Interviewer: The target is a bacterial cyclic nucleotide-binding domain-containing protein: MSFWKFLRPPPLDPKLKLVGSTAIFQNCTRQELETLRLYLHERHYLAGEIVFDEGEEGEGVYIVASGKFRATRKGMLKKKNLGEILPGECFGEIALLKSSRRLATVVAEEPSVAFAMFRSELERLADARPRLGFKVAVQVARLMSSRLHRFLEGETDTSILS

The starting binder is a nanobody: EVQLLESGGGEVQPGGSLRLSCAASGFTIEDYNMSWYRQAPGKQREWVSTIFDDGYISYAESVKGRFTISRDNAKNTLYLQMSSLRAEDTAVYYCAKVHRRTHYISEENYLYWGQGTLVTVKP

Structure prediction before any mutation:
């Protein structure tokens, strides 16, 4: 057994590496990502499975790990397609900071995996690790600000607002 | 009382075509996201295609351009038109009704599906 094996940390779990590449968690250290594992819930979705409906009370955010999701919203005569949500992206981030109704229905387009973080989990994280909780909250706020700015500039019909 | 009955499977040469049907009873198919799955011998069941309640359609990459999902709402029947068939398409094909998840932490998901129909593509 090589002595150098004990001097190198093991590779980061690919799932946590993906989490660290997302807008919400991109400033997290390796140790912070390992801590975040305790506050993230892996959810598996079948193709066609609804994650949440428009108008539902939202309790958290989802980070896409694999596959893809699609957001829709009710229109006058038929559902309005708001776009696809791909690995490394998130949806439902507004509900992470406050209770609010979902602005869109989100459905899995194909077999998909997402990590869920609920508002109560963020509150527990902030109590246990205040610096990490602050990092997460700031990144959520930045993501929301960026999405609002794009909406106001172009009147683009995007699902990122849900 | 939900029932899904697949039919239309059979033996076909490479490059051939088949049309699978799935007769549904106990629910209205246009109100749900409906899927086809398949399972080859010794492999895990894999997703093939979904038609959504709003008419949106998605396909697995392995079947894009060769398979077409459709439905006839008057007959309450789901279809899968398969063309350019290959040996690797040999499998039992299942029609599925996707159960709607009702809250964010649900630990259980399930498909409601039938008994399947065998498609064999000769090597």
């Amino acid at each position: 057994m090589s002595f150098w094996k004990f001097l190198r940390p093991p590779p980061l779990d690919p799932k946590l590496k993906l989490v660290g590449s997302t807008a919400i968690f991109q400033n997290c250290t390796r140790q912070e990502l390992e801590t975040l594992r305790l506050y993230l819930h892996e959810r598996h979705y079948l193709a066609g499975e609804i994650v949440f409906d428009e108008g539902e009370e939202g309790e958290g955010v989802y980070i896409v790990a694999s596959g893809k999701f699609r957001a829709t919203r009710k229109g006058m005569l038929k559902k309005k397609n708001l776009g696809e949500i791909l690995p490394g992206e998130c949806f439902g981030e507004i509900a992470l900071l406050k209770s609010s109704r979902r602005l869109a229905t989100v459905v899995a387009e194909e077999p998909s995996v997402a990590f869920a973080m609920f508002r109560s989990e963020l509150e527990r994280l902030a109590d246990a690790r205040p610096r990490l909780g602050f990092k997460v909250a700031v990144q959520v706020a930045r993501l929301m600000s960026s999405r609002l700015h794009r909406f106001l500039e172009g009147e683009t019909d995007t699902s990122i607002l849900s | 009382e939900v029932q899904l009955l697949e039919s239309g499977g059979g033996e076909v040469q490479p490059g051939g075509s088949l049309r699978l049907s799935c007769a549904a009873s106990g629910f209205t198919i246009e109100d749900y996201n409906m899927s086809w799955y398949r399972q080859a011998p010794g492999k895990q069941r894999e997703w093939v295609s979904t038609i959504f309640d709003d008419g949106y359609i998605s396909y697995a990459e392995s079947v894009k351009g060769r398979f077409t999902i459709s439905r006839d709402n008057a007959k309450n029947t789901l279809y899968l038109q398969m063309s350019s068939l290959r040996a690797e398409d040999t499998a039992v094909y299942y029609c599925a009704k996707v159960h709607r998840r009702t809250h964010y932490i649900s630990e259980e998901n399930y498909l409601y599906w039938g008994q399947g129909t065998l498609v064999t593509v000769k090597p």

Where do they meet?

Designer: The site spans target strands and loops around His44 to Glu56 and Val107 to Pro111, along with Arg70 and Lys79. Numbering is sequential along each chain, without an antibody scheme. All structures and effects here come from computational prediction, and none is measured. Each variant is compared with the reference, the best design so far.

Interviewer: What happens on changing the binder's asparagine 33 to leucine?

Designer: Asn33, in CDR1, rests against target Gly48 and hydrogen bonds to its backbone. The replacement is predicted to weaken binding greatly. Leucine still touches Gly48, but its side chain cannot form the hydrogen bond, which probably accounts for much of the loss.

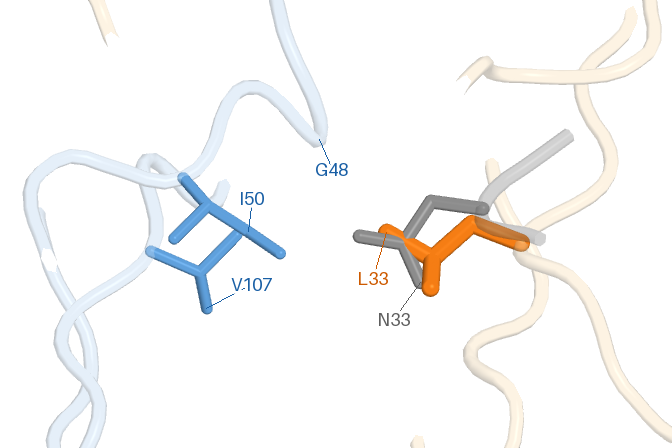
Asparagine 33 to leucine near target Gly48, Ile50 and Val107, with the old side chain gray, the new one orange and target residues blue. Only one of the repeated predictions is pictured each time, with dashes for its possible hydrogen bonds; the text goes by what most predictions agree on, which may be fewer bonds.

Interviewer: And arginine 100 to lysine, in CDR3?

Designer: Arg100 lies against target Ile50 and forms a salt bridge with target Asp53. Predicted affinity is about the same, so the reference stays. Lysine makes no lasting target contact, suggesting that arginine's contacts bring little net benefit in this setting.

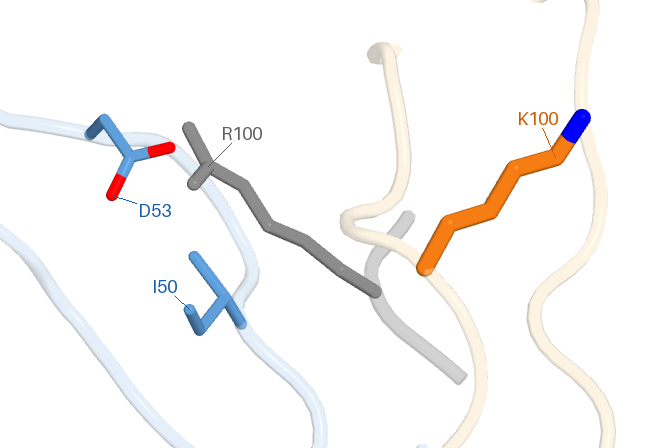
Arginine 100 to lysine, with target Ile50 and Asp53.

Interviewer: What about valine 98 to histidine?

Designer: Val98, also in CDR3, sits against target Gly48 and Glu49. Histidine is expected to reduce affinity. It keeps the Gly48 contact and hydrogen bonds to the backbone of target Ala47, but loses Glu49. A compact nonpolar side chain may fit this loop better.

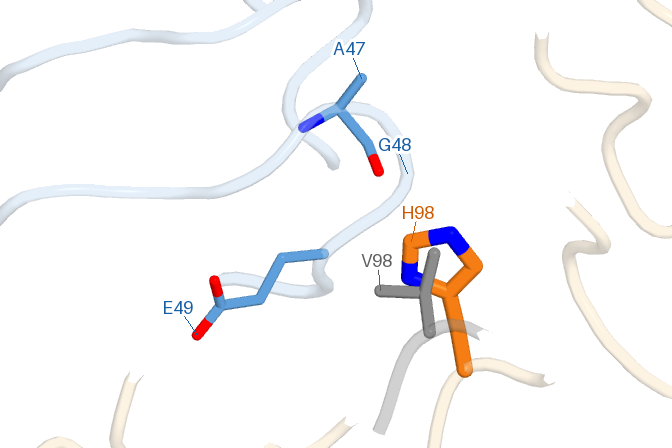
Valine 98 to histidine, with target Ala47, Gly48 and Glu49.

Interviewer: Suppose valine 98 to histidine comes with tyrosine 56 to aspartate.

Designer: Tyr56, in CDR2, leans on target Arg70 and Glu109 and hydrogen bonds to Glu84 and Glu109, while Val98 meets the target's Gly48 loop. The pair gives a large predicted loss, and the binder's placement is too uncertain to describe contacts. Aspartate may be repelled by the glutamates, though its effect is not seen alone.

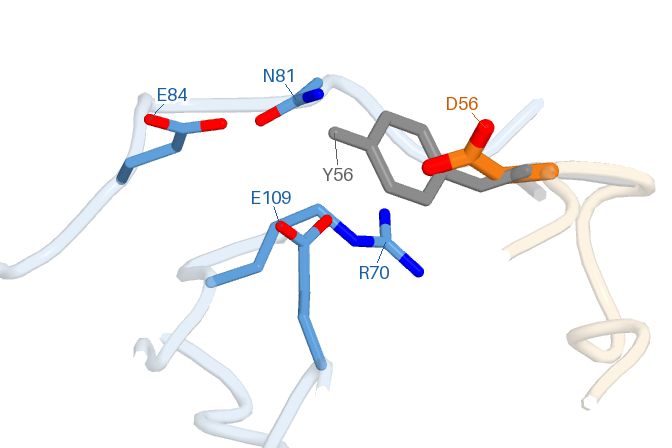
Tyrosine 56 to aspartate, with target Arg70, Glu84 and Glu109.

Interviewer: How about valine 98 to aspartate with asparagine 109 to lysine?

Designer: Val98 touches target Gly48 and Glu49, whereas binder Asn109, in CDR3, has no regular partner on the target. This variant is predicted to weaken binding sharply, and no reliable arrangement emerges. An acid beside Glu49 is a plausible cause, but the lysine could contribute.

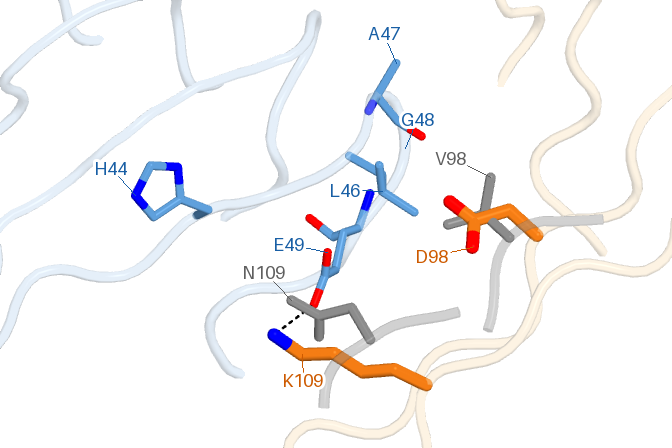
Valine 98 to aspartate and asparagine 109 to lysine, with target His44 and Leu46 to Glu49.

Interviewer: What does arginine 100 to leucine do?

Designer: The reference is still the starting design, with Arg100 on target Ile50 and Asp53. Leucine is expected to enhance affinity, and this variant becomes the reference. The Ile50 contact remains, the salt bridge goes, and the binder shifts, with its Val98 leaving target Glu49. A nonpolar partner may suit Ile50, although the shift makes the cause hard to locate.

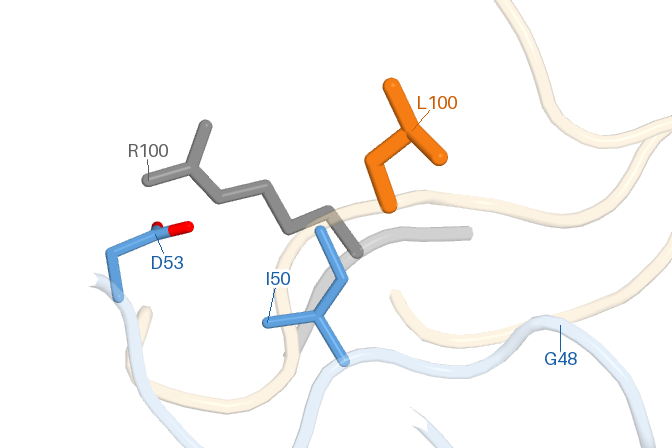
Arginine 100 to leucine, with target Gly48, Ile50 and Asp53.

Interviewer: And serine 58 to histidine together with histidine 99 to tyrosine?

Designer: Ser58, in CDR2, hydrogen bonds to the backbone of target Glu109, and His99, in CDR3, only grazes target Gly48 and Glu49. The result is a predicted loss. His58 touches Glu109 and hydrogen bonds to target Glu110, while Tyr99 brushes Gly48 and Ile50. Giving up the backbone bond may be the cost, but the two replacements cannot be separated.

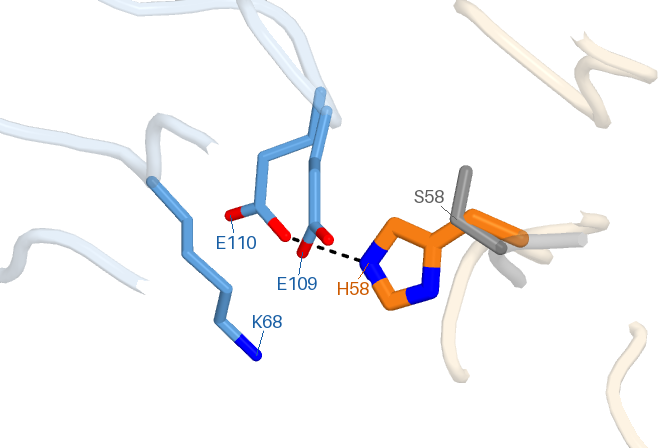
Serine 58 to histidine, with target Lys68, Glu109 and Glu110.

Interviewer: What about serine 58 to leucine alone?

Designer: That removes the hydroxyl that bonds to the backbone of target Glu109, and it is expected to reduce affinity greatly. The modelled complex is too uncertain to assign contacts. Both variants at this position are consistent with a need for a small side chain that can hydrogen bond.

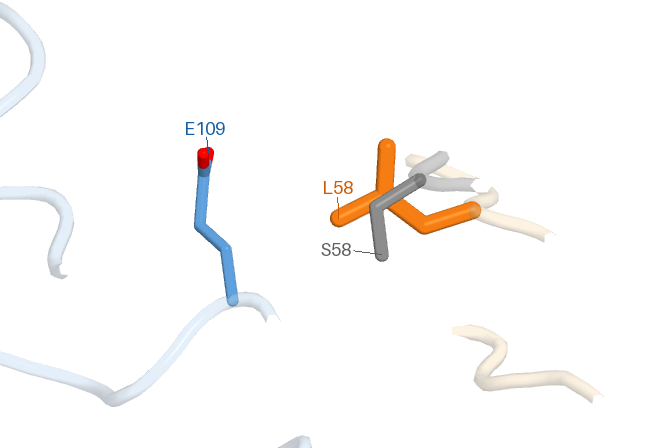
Serine 58 to leucine, with target Glu109.

Interviewer: How does tyrosine 110 to arginine fare?

Designer: Binder Tyr110, in CDR3, has no consistent contact with the target. Arginine is predicted to strengthen binding and joins Leu100 in the reference. It hydrogen bonds to the backbone of target His44, lies along Leu46 and forms a salt bridge with Glu49. Its reach and positive charge probably let an idle position engage this edge of the site.

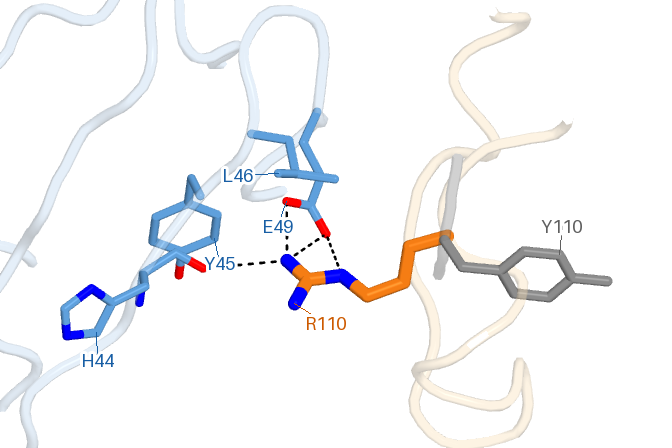
Tyrosine 110 to arginine, with target His44, Tyr45, Leu46 and Glu49.

Interviewer: What follows from tyrosine 56 to histidine with leucine 100 to arginine?

Designer: Tyr56 contacts target Arg70, Glu84 and Glu109, and Leu100 touches target Ile50. Together the replacements bring a predicted gain, and both are carried forward. His56 keeps the Arg70 and Glu109 contacts but loses the Glu84 bond. Arg100 regains its salt bridge with target Asp53, though close to the positive target Lys79. Binder Ser58 and Val98 also settle against target Glu109 and Glu49, respectively, which may reflect a closer fit. Leucine was favored over arginine earlier, but the surroundings have changed, so neither replacement can take the credit alone.

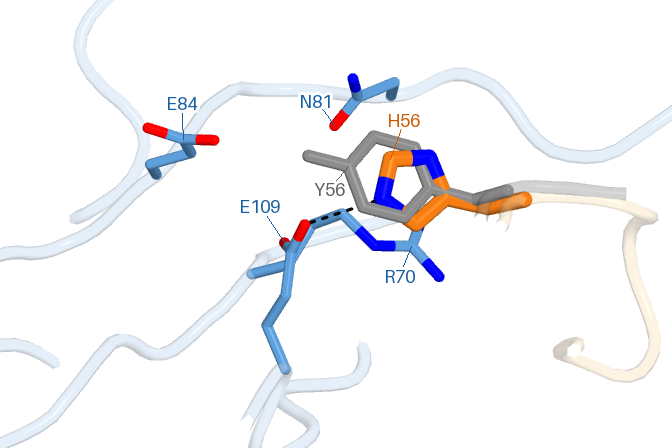
Tyrosine 56 to histidine, with target Arg70, Glu84 and Glu109.

Interviewer: And arginine 101 to valine, in CDR3?

Designer: Arg101 contacts target His44, Tyr45 and Glu49 in the starting design, but in the reference it forms a salt bridge with target Glu56. Predicted binding is essentially unchanged, and arginine stays. Valine only skims target Ile50, while binder Thr102 and Tyr104 pick up target Asp53 and Arg43, respectively. Those contacts may compensate, or the bridge may be worth little.

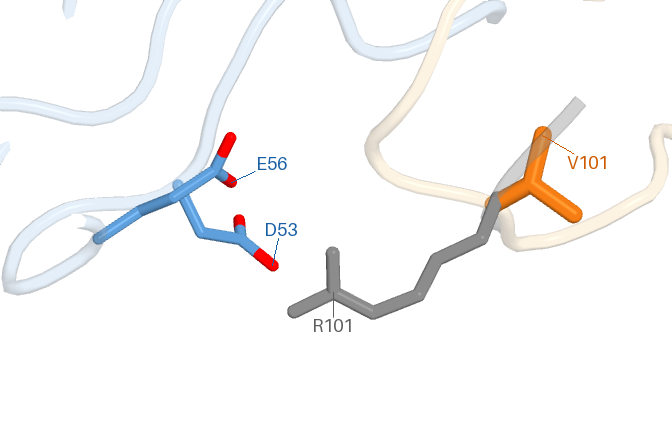
Arginine 101 to valine, with target Asp53 and Glu56.

Interviewer: What about phenylalanine 52 to threonine with histidine 56 to glutamine?

Designer: Phe52, in CDR2, covers target Gly48, Val107 and Glu109, and His56 meets target Arg70 and Glu109. The combination is expected to reduce affinity. Both new residues contact only Arg70, threonine through a hydrogen bond. Removing two rings probably leaves the patch poorly covered, though the share of each is unknown.

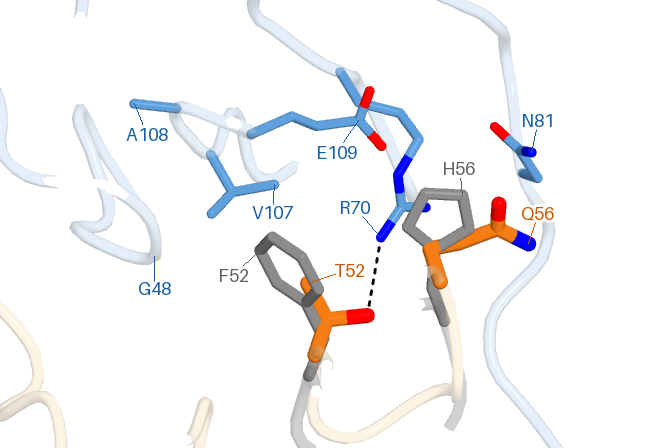
Phenylalanine 52 to threonine and histidine 56 to glutamine, with target Gly48, Arg70, Val107 and Glu109.

Interviewer: How does arginine 110 to tryptophan compare?

Designer: Arg110 engages target His44, Leu46 and Glu49. Tryptophan is predicted to weaken binding. Like the original tyrosine, it finds no stable contact, which suggests that this position benefits from charge and flexible reach more than from aromatic bulk.

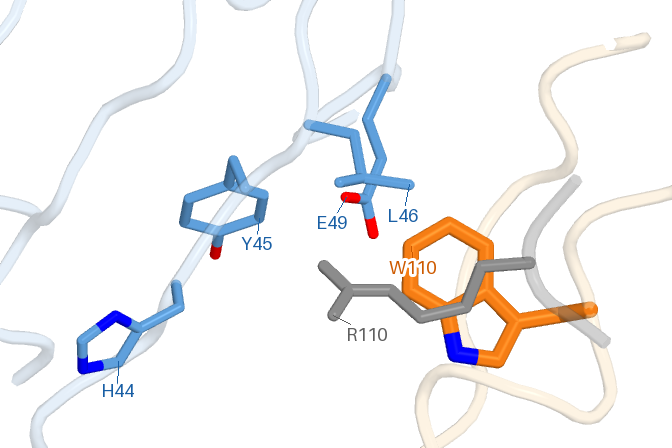
Arginine 110 to tryptophan, with target His44, Tyr45, Leu46 and Glu49.

Interviewer: And valine 98 to tyrosine?

Designer: In the reference, Val98 rests on target Gly48 and Glu49. Tyrosine brings a predicted loss. It retains both contacts, adds target Ala47 and hydrogen bonds to that residue's backbone, so the contacts do not explain the result.

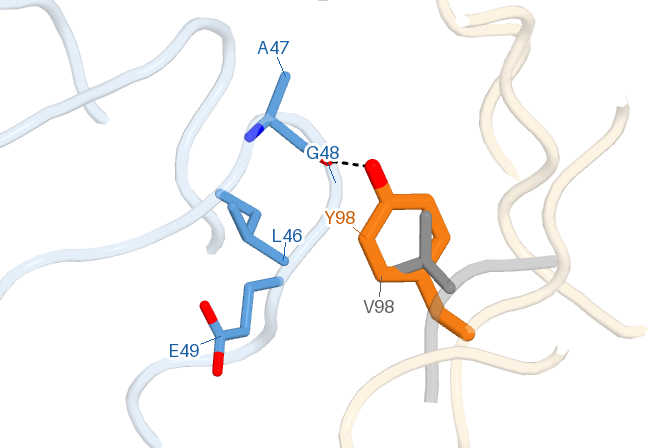
Valine 98 to tyrosine, with target Leu46 to Glu49.

Interviewer: What happens with phenylalanine 52 to arginine?

Designer: The Phe52 ring spans target Gly48, Val107 and Glu109. Arginine is expected to reduce affinity severely. It keeps only Val107, and binder Asp54 loses target Arg70 and Lys79, although binder Arg100 gains a backbone hydrogen bond with target Ile50. A positive charge near Arg70 may disturb the neighboring salt bridge, on top of the loss of the ring.

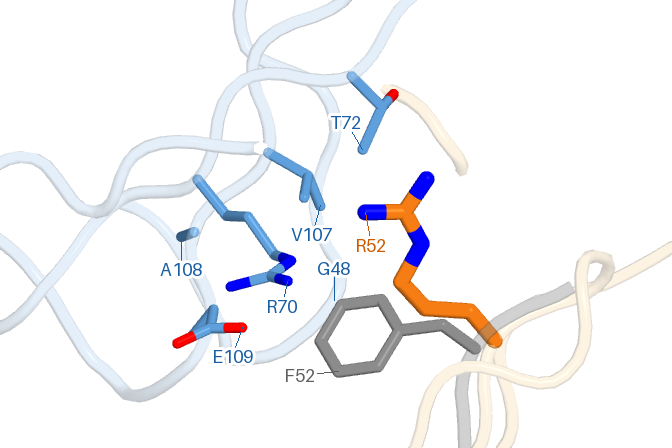
Phenylalanine 52 to arginine, with target Gly48, Arg70, Val107 and Glu109.

Interviewer: Which design comes out best overall?

Designer: The one carrying tyrosine 56 to histidine and tyrosine 110 to arginine, with position 100 back at its original arginine. It shows a large predicted gain over the start, and its interface is confidently modelled: EVQLLESGGGEVQPGGSLRLSCAASGFTIEDYNMSWYRQAPGKQREWVSTIFDDGHISYAESVKGRFTISRDNAKNTLYLQMSSLRAEDTAVYYCAKVHRRTHYISEENRLYWGQGTLVTVKP

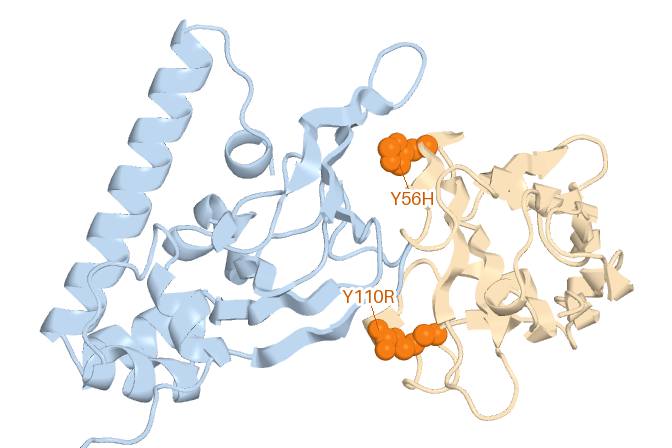
The whole final complex, with the target pale blue, the binder pale orange, and binder His56 and Arg110 as orange spheres.

Interviewer: What does this target want from a binder?

Designer: The predictions favor small polar side chains that bond to the target's backbone: Asn33 at Gly48 and Ser58 at Glu109. They also favor an aromatic Phe52 over target Val107, a compact Val98 against the Gly48 loop, and a long, positive Arg110 reaching target His44 and Glu49. His56 fits beside target Arg70 and Glu109, though its predicted gain appears only together with Arg100.

Binder Asp53 and Asp54 pair with target Lys79 and Arg70, and binder Trp47 and Leu111 add nonpolar contact, but no variant tests them. Positions 100 and 101 appear more tolerant. The predictions argue against leucine at 33 or 58, arginine at 52, and aromatic rings at 98 or 110. Aspartate at 56 or 98, near target glutamates, also looks unfavorable, though that evidence comes only from paired replacements.